The target was a YdhG-like domain-containing protein from Balneolaceae, possibly just one domain of it: MHEIEHSGVKEKFSGYPDHIRPKMDRLRELIYEVADQTEGVGELEETLKWSEPAYLTKRPKSGTTVRIDWKEKNPEQIGVYVSCNTSLIESYRTMFRDELNFEGNRAILLPADAPLPEKELRICLQMALRYHLDKKK

The starting binder was a nanobody (VHH), numbered here sequentially along its chain rather than by an antibody scheme: QVQLQESGGGLVQAGGSLRLSCAASGTTRSIILMGWYRQAPGKEREFVATIINERNIVYADSVKGRFTISRDNAKNTVYLQMNSLKPEDTAVYYCAVVAWRGPLAVYWGQGTQVTVSS

The site was a largely helical face of the target. The binder's CDR3 covered one part of it, with V98, W100, L104 and V106 lying against target residues that included L88, S91, T94, M95, M127 and Y131. From CDR1, I32 touched the target's D134 and L33 its M127. The binder's F47, T50 and I52 met the target around I123 and Q126, while N53, R55 and N56 made polar contacts with the target's E39. All structures and changes in binding described here came from computation, and none from measurement.

## Mutant 1: L33I+V98P

With L33I+V98P, computed binding went down from the starting design. The binder's L33, in CDR1, had rested on the target's M127, and V98, in CDR3, on both M95 and M127. The mutant could not be placed reliably on the target, so its contacts were unknown.

Isoleucine keeps leucine's size but branches closer to the backbone. Proline removes a backbone NH and restricts the chain, which could have disturbed the base of CDR3. Since the edits came together, neither could be blamed alone, and both were dropped.

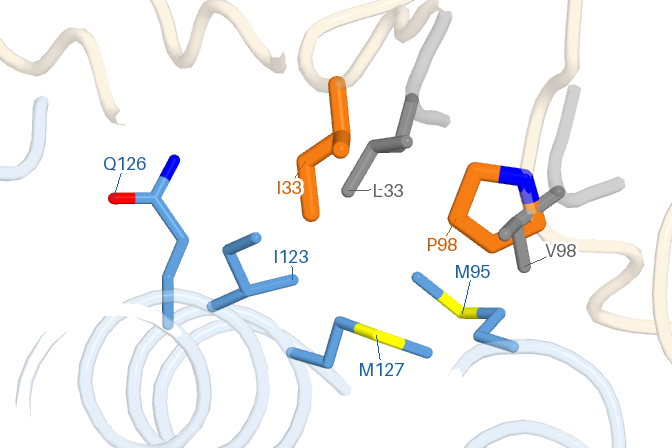
L33I+V98P near the target's M95, I123, Q126 and M127, with old side chains in gray, new ones in orange and target residues in blue. Here and below, any dashes link polar atoms that lie close in one sampled model; the discussion ignores those that don't recur across predictions.

## Mutant 2: L104G

L104G lowered computed binding. In the starting design, this CDR3 leucine lay against the target's L88 and Y131, a good match of nonpolar surfaces. No dependable pose emerged with glycine there. Glycine has no side chain to cover those residues and also makes a loop more flexible, and either effect could have accounted for the loss. The leucine stayed.

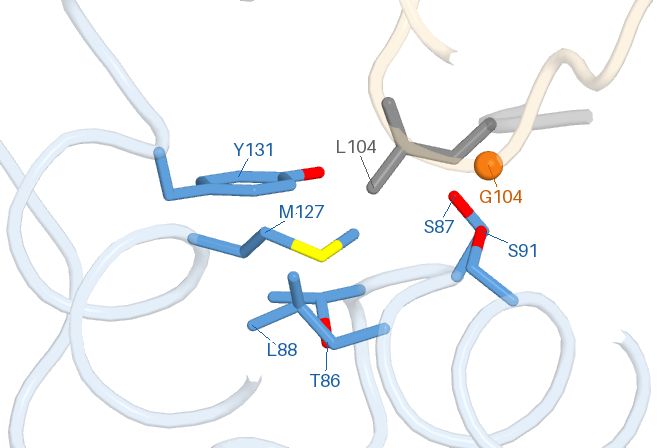
L104G with nearby target residues, including S87, L88, S91 and Y131.

## Mutant 3: T50D

Computed binding fell sharply with T50D. The binder's T50, in CDR2, had been in contact with the target's I123, and the mutant's position on the target was uncertain. Threonine has a methyl group that can sit comfortably against isoleucine. Aspartate carries a charge that needs water or a polar partner, so the likely problem was a carboxylate pressed against a hydrocarbon surface. The edit was discarded.

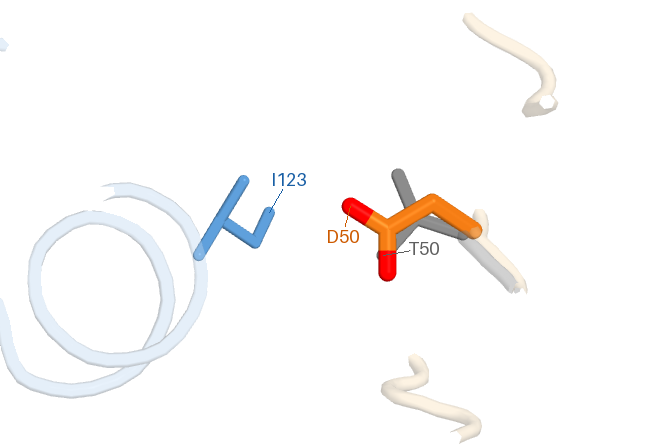
T50D beside the target's I123, with the mutant laid onto the earlier design's pose.

## Mutant 4: L33I+N53K

The pair L33I+N53K sent computed binding down. Before the edits, the binder's L33 touched the target's M127, and N53, in CDR2, lay against the target's E39 and hydrogen-bonded to it. Afterward there was no trustworthy pose to inspect.

Lysine near glutamate can form a salt bridge, but only if its long, flexible side chain ends up in the right place. L33I also appeared in mutant 1, which made it a suspect, though it had a different companion each time and was not isolated. Neither edit was kept.

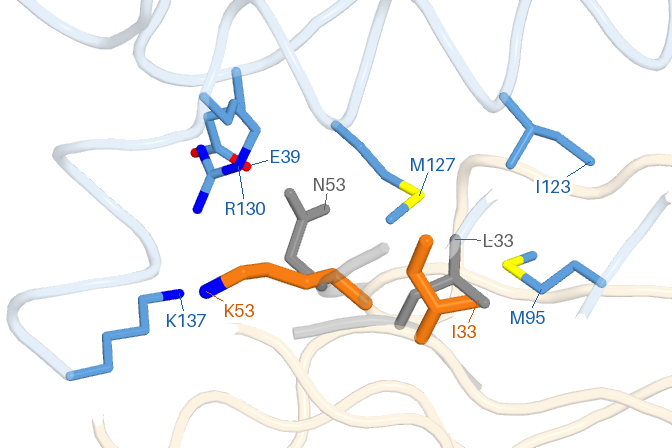
L33I+N53K among target residues including E39, M95, I123 and M127.

## Mutant 5: V106Y

V106Y produced a large drop in computed binding. The binder's V106, late in CDR3, had nestled against S91, T94 and M95 on a target helix. The tyrosine version found no convincing placement. A compact valine can sit close to the side of a helix, whereas a rigid aromatic ring needs much more room, so crowding was a reasonable inference. Valine was retained.

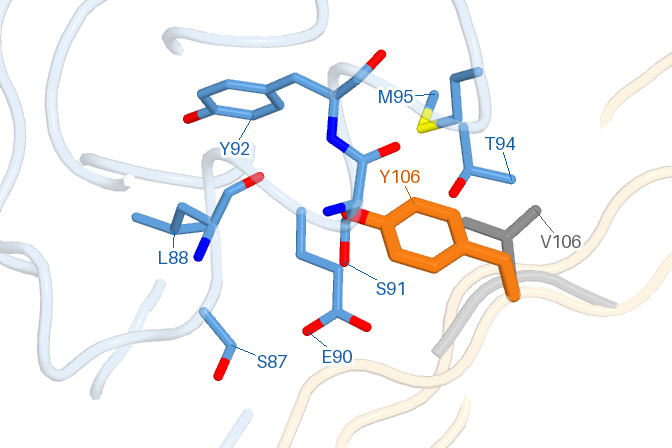
V106Y near the target's S91, T94 and M95, with the mutant laid onto the earlier design's pose.

## Mutant 6: I31V+V106R

For I31V+V106R, computed binding went down steeply. The binder's I31, in CDR1, had only grazed the target's K137, while V106 sat against S91, T94 and M95. Again the modelled complex was too uncertain to read.

I31V trimmed one carbon from a peripheral residue. V106R put a long, charged side chain into a close-fitting, uncharged spot. Given the tyrosine result, the arginine seemed the likelier cause, but this mutant did not separate the two. Both were left behind.

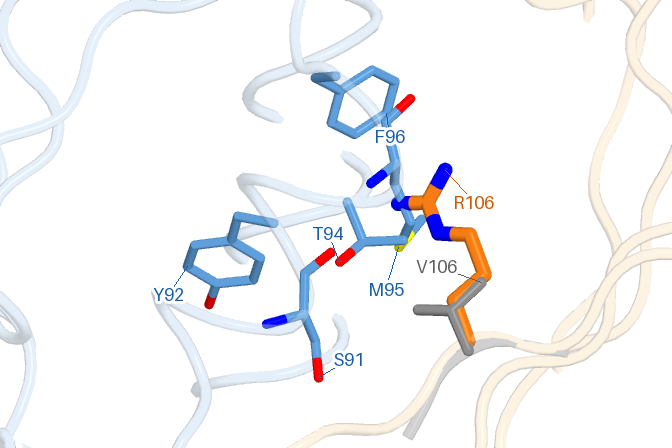
The V106R edit near the target's S91, T94 and M95, with the mutant laid onto the earlier design's pose.

## Mutant 7: L33R

L33R cut computed binding by a large margin. The binder's leucine had lain on the target's M127, and with arginine no reliable pose was found. The surroundings, which included the target's M95 and I123, were mostly hydrophobic and offered little to a buried positive charge. Both the charge and the extra length probably counted against it. The starting design remained the best design so far.

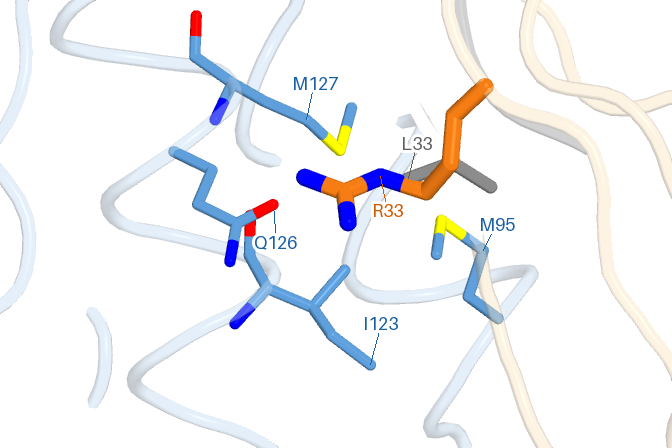
L33R near the target's M95, I123, Q126 and M127, with the mutant laid onto the earlier design's pose.

## Mutant 8: P103R

With P103R, computed binding went up sharply. The binder's P103, in CDR3, had made only glancing contact with the target's S87. Arginine reached the target's E90 and formed a salt bridge. This spot was polar and had an opposite charge available, which plausibly suited arginine. Removing proline may also have freed the loop to adjust.

The whole binder shifted as well. Its framework Y37 came to rest on the target's M95 and hydrogen-bonded to that residue's backbone. Its E44, originally near the like-charged D98 of the target, formed a salt bridge with the target's R97. In exchange, the binder's L33 left M127, and F47 and T50 left I123. The gain belonged to this one edit, but probably reflected the new seating as well as the new charge pair. P103R was carried forward in the best design so far.

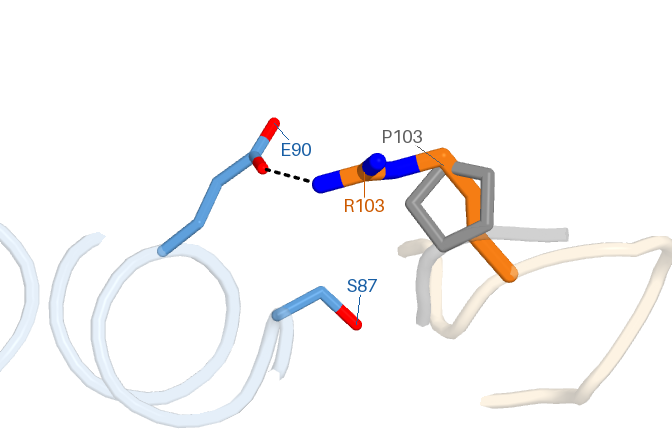
P103R with the target's S87 and E90.

## Mutant 9: A105Y

A105Y brought computed binding far below the best design so far. The binder's A105, in CDR3, had just brushed the target's S91, and tyrosine made no consistent contact with the target.

The pose moved again. On the binder, E44 lost its salt bridge to the target's R97, R45 lost its backbone hydrogen bond to R97, and F47 came away from the target's E99. Some starting contacts returned, including binder L33 with target M127 and binder R45 with the backbone of target T94, and E44 now lay against the target's D98. The bulky ring seemed to have upset the new seating without contributing a contact of its own. Alanine stayed.

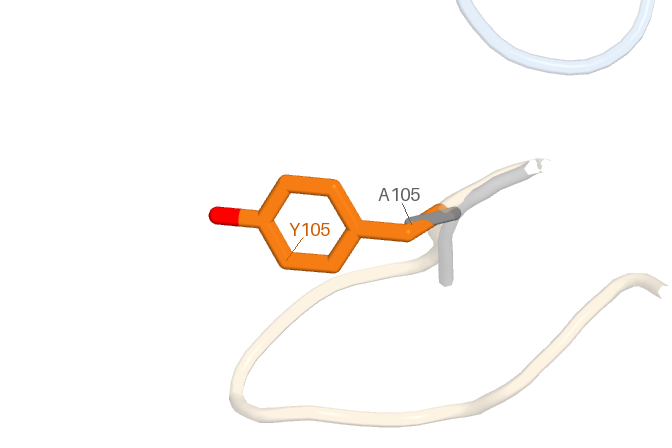
A105Y, with no target residue close enough to be drawn.

## Mutant 10: W100F

Computed binding rose with W100F. The tryptophan in the binder's CDR3 had lain against the target's Y131, D134 and K135, and phenylalanine touched the same residues. Nearby, the binder's L104 gained contact with the target's S87.

Either aromatic side chain can cover a tyrosine and the hydrocarbon part of a lysine. The smaller ring may have let the loop settle closer, although such similar contacts did not fully explain the gain. W100F joined P103R in the best design so far.

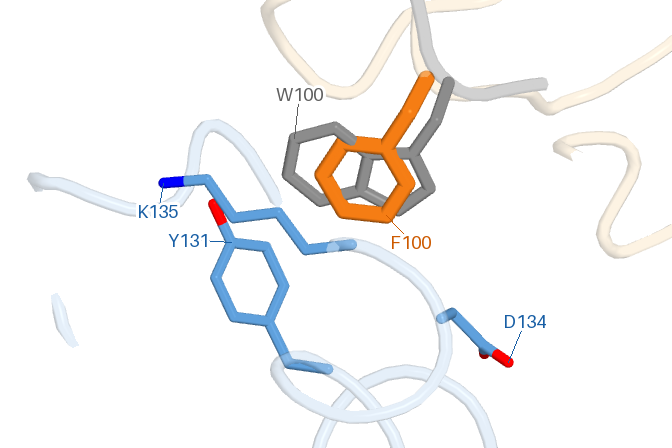
W100F with the target's Y131, D134 and K135.

## Mutant 11: I32M

After I32M, computed binding went down. The binder's I32, in CDR1, had touched the target's D134, and the longer methionine reached M127 and Y131 as well.

Elsewhere, the binder's R45 lost its backbone hydrogen bond to the target's R97, F47 moved from the target's E99 to I123, and I52 lost contact with I123. The binder's E44 also came up against the target's D98, putting negative charges together. These changes apparently outweighed the methionine's wider reach, a reason to check the whole interface after any edit. Isoleucine was kept.

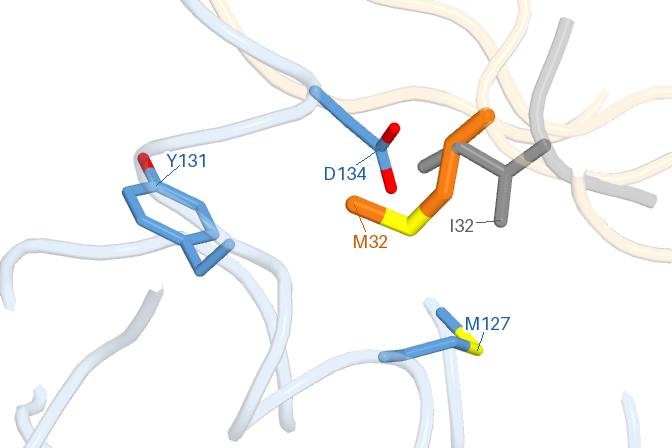
I32M with the target's M127, Y131 and D134.

## Mutant 12: V106I

V106I left computed binding about the same. In the best design so far, the binder's V106 touched the target's S91 and T94, while isoleucine touched only T94. The binder also lost the hydrogen bond from R103 to the target's S87 and the contact of L104 with S91, with no evident cost overall.

Together with the earlier tyrosine and arginine mutants, this suggested that the position accepted a compact, branched hydrocarbon but had little use for more bulk. The edit was not adopted.

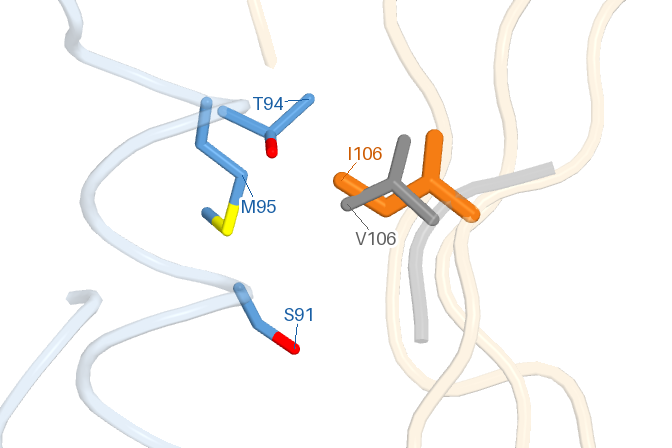
V106I with the target's S91, T94 and M95.

## Mutant 13: N56R

Computed binding declined with N56R. The binder's N56, in CDR2, had touched the target's I123 and hydrogen-bonded to Q126. Arginine kept a hydrogen bond to Q126, lay against it and added a bond to the target's T38, but it also came close to the positively charged R122 of the target.

Farther away, the binder's V58 lost the target's E120, and R45 lost its backbone bond to R97. The binder's F47 traded its side-on contact with E99 for a backbone hydrogen bond there and contact with I123, and E44 moved against D98. Charge repulsion and this rearrangement were both plausible causes. Asparagine stayed.

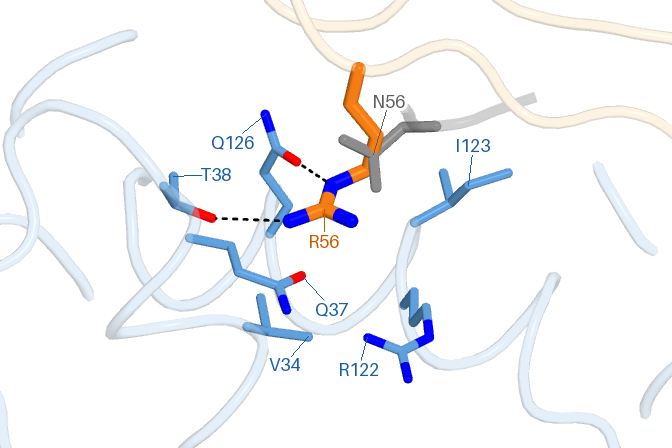
N56R among target residues including T38, R122, I123 and Q126.

## Mutant 14: R29K

R29K made no appreciable difference to computed binding. The binder's R29, in CDR1, had only skimmed K137, the last residue of the target sequence, and lysine made fuller contact with it. The swap preserved a long, positive side chain at the edge of the site, which may be why it mattered so little. Arginine remained in the best design so far.

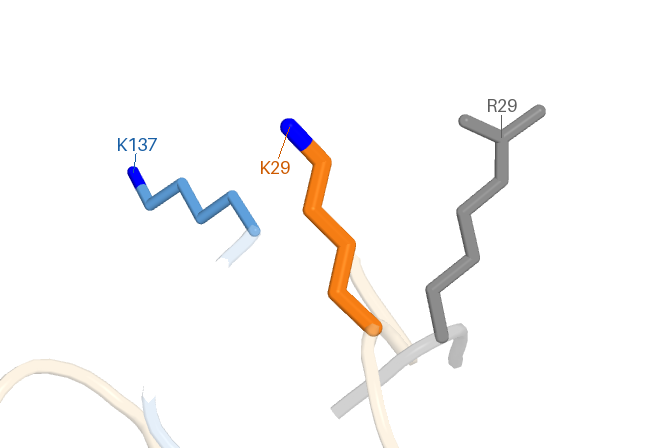
R29K with the target's K137.

## Mutant 15: L33V+N53D

L33V+N53D raised computed binding. In the shifted pose, the binder's L33 touched the target's M95, and valine touched both M95 and M127. At binder position 53, asparagine and aspartate alike made only slight contact with the target's Q126.

The visible change was at position 33, where a shorter hydrocarbon may have fitted better against the methionines. The similar L33I had appeared in mutants with lower predicted binding, but with other partners and before the pose shifted. Aspartate could also have contributed through its charge, so the credit stayed with the pair. Both edits entered the best design so far.

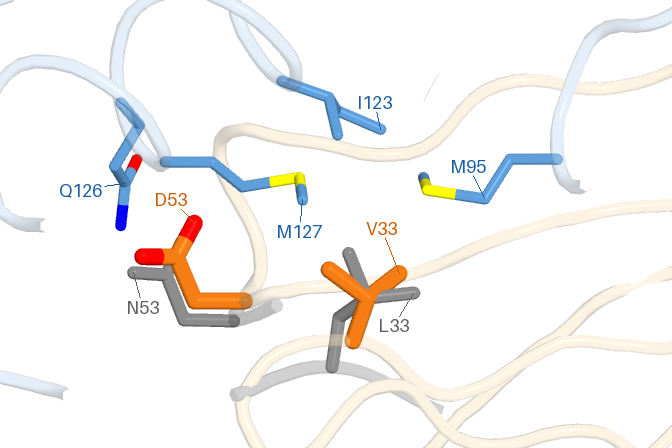
L33V+N53D with the target's M95, I123, Q126 and M127.

## Mutant 16: D53S

With D53S, computed binding held roughly level. The binder's D53 had been in marginal contact with the target's Q126, and serine had no lasting contact with the target. A negative charge was evidently not required here. That pointed toward L33V as the main contributor in mutant 15, although valine was never tested with the original asparagine. Aspartate was retained.

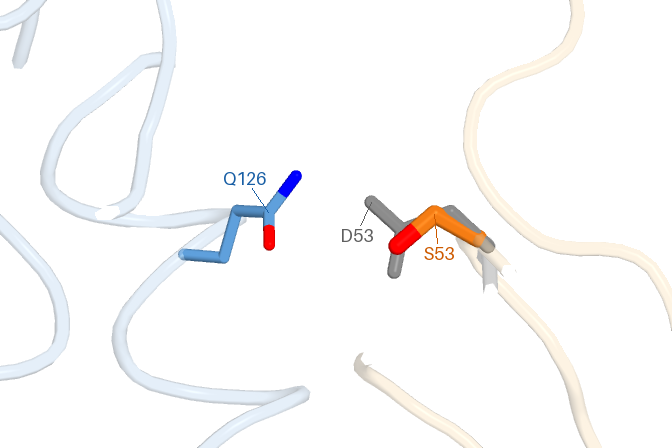
D53S with the target's Q126.

## The resulting design

The best design overall was mutant 15, carrying L33V+N53D+W100F+P103R. Its computed binding was far above that of the start, and its interface was predicted with confidence.

Its sequence was: QVQLQESGGGLVQAGGSLRLSCAASGTTRSIIVMGWYRQAPGKEREFVATIIDERNIVYADSVKGRFTISRDNAKNTVYLQMNSLKPEDTAVYYCAVVAFRGRLAVYWGQGTQVTVSS

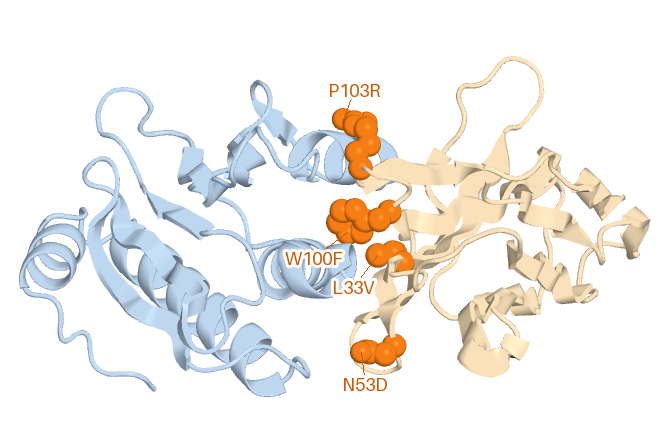
The whole final complex, with the target in pale blue, the binder in pale orange and the side chains that differ from the start as orange spheres.

## What this target wanted from a binder

The predictions favored a hydrophobic center with well-matched polar contacts around it. In CDR3, that meant arginine at 103, paired with the target's E90 and hydrogen-bonded to S87, and phenylalanine at 100 against the target's Y131, D134 and K135. The binder's L104 covered the target's L88 and S91, and a compact valine or isoleucine at 106 met T94. Small hydrocarbons suited the target's methionines, with binder V33 on M95 and M127 and binder V98 on M95.

The framework also carried part of the modelled interface, with binder Y37 on target M95, E44 and R45 engaging R97, F47 on F96 and E99, and W108 on T94. In CDR2, I52 and V58 covered the target's I123, and a neutral N56 hydrogen-bonded to Q126. Binder positions 29 and 53 were more forgiving, accepting lysine and serine respectively in the shifted pose.

The predictions disfavored charges aimed at hydrophobic surface, as at binder positions 33 and 50 in the starting pose, and arginine at 56 beside the target's R122. They also argued against tyrosine at 105 or 106, glycine at 104 and methionine at 32. Added local contacts were a poor guide to predicted binding when they came with the loss of framework contacts around the target's R97.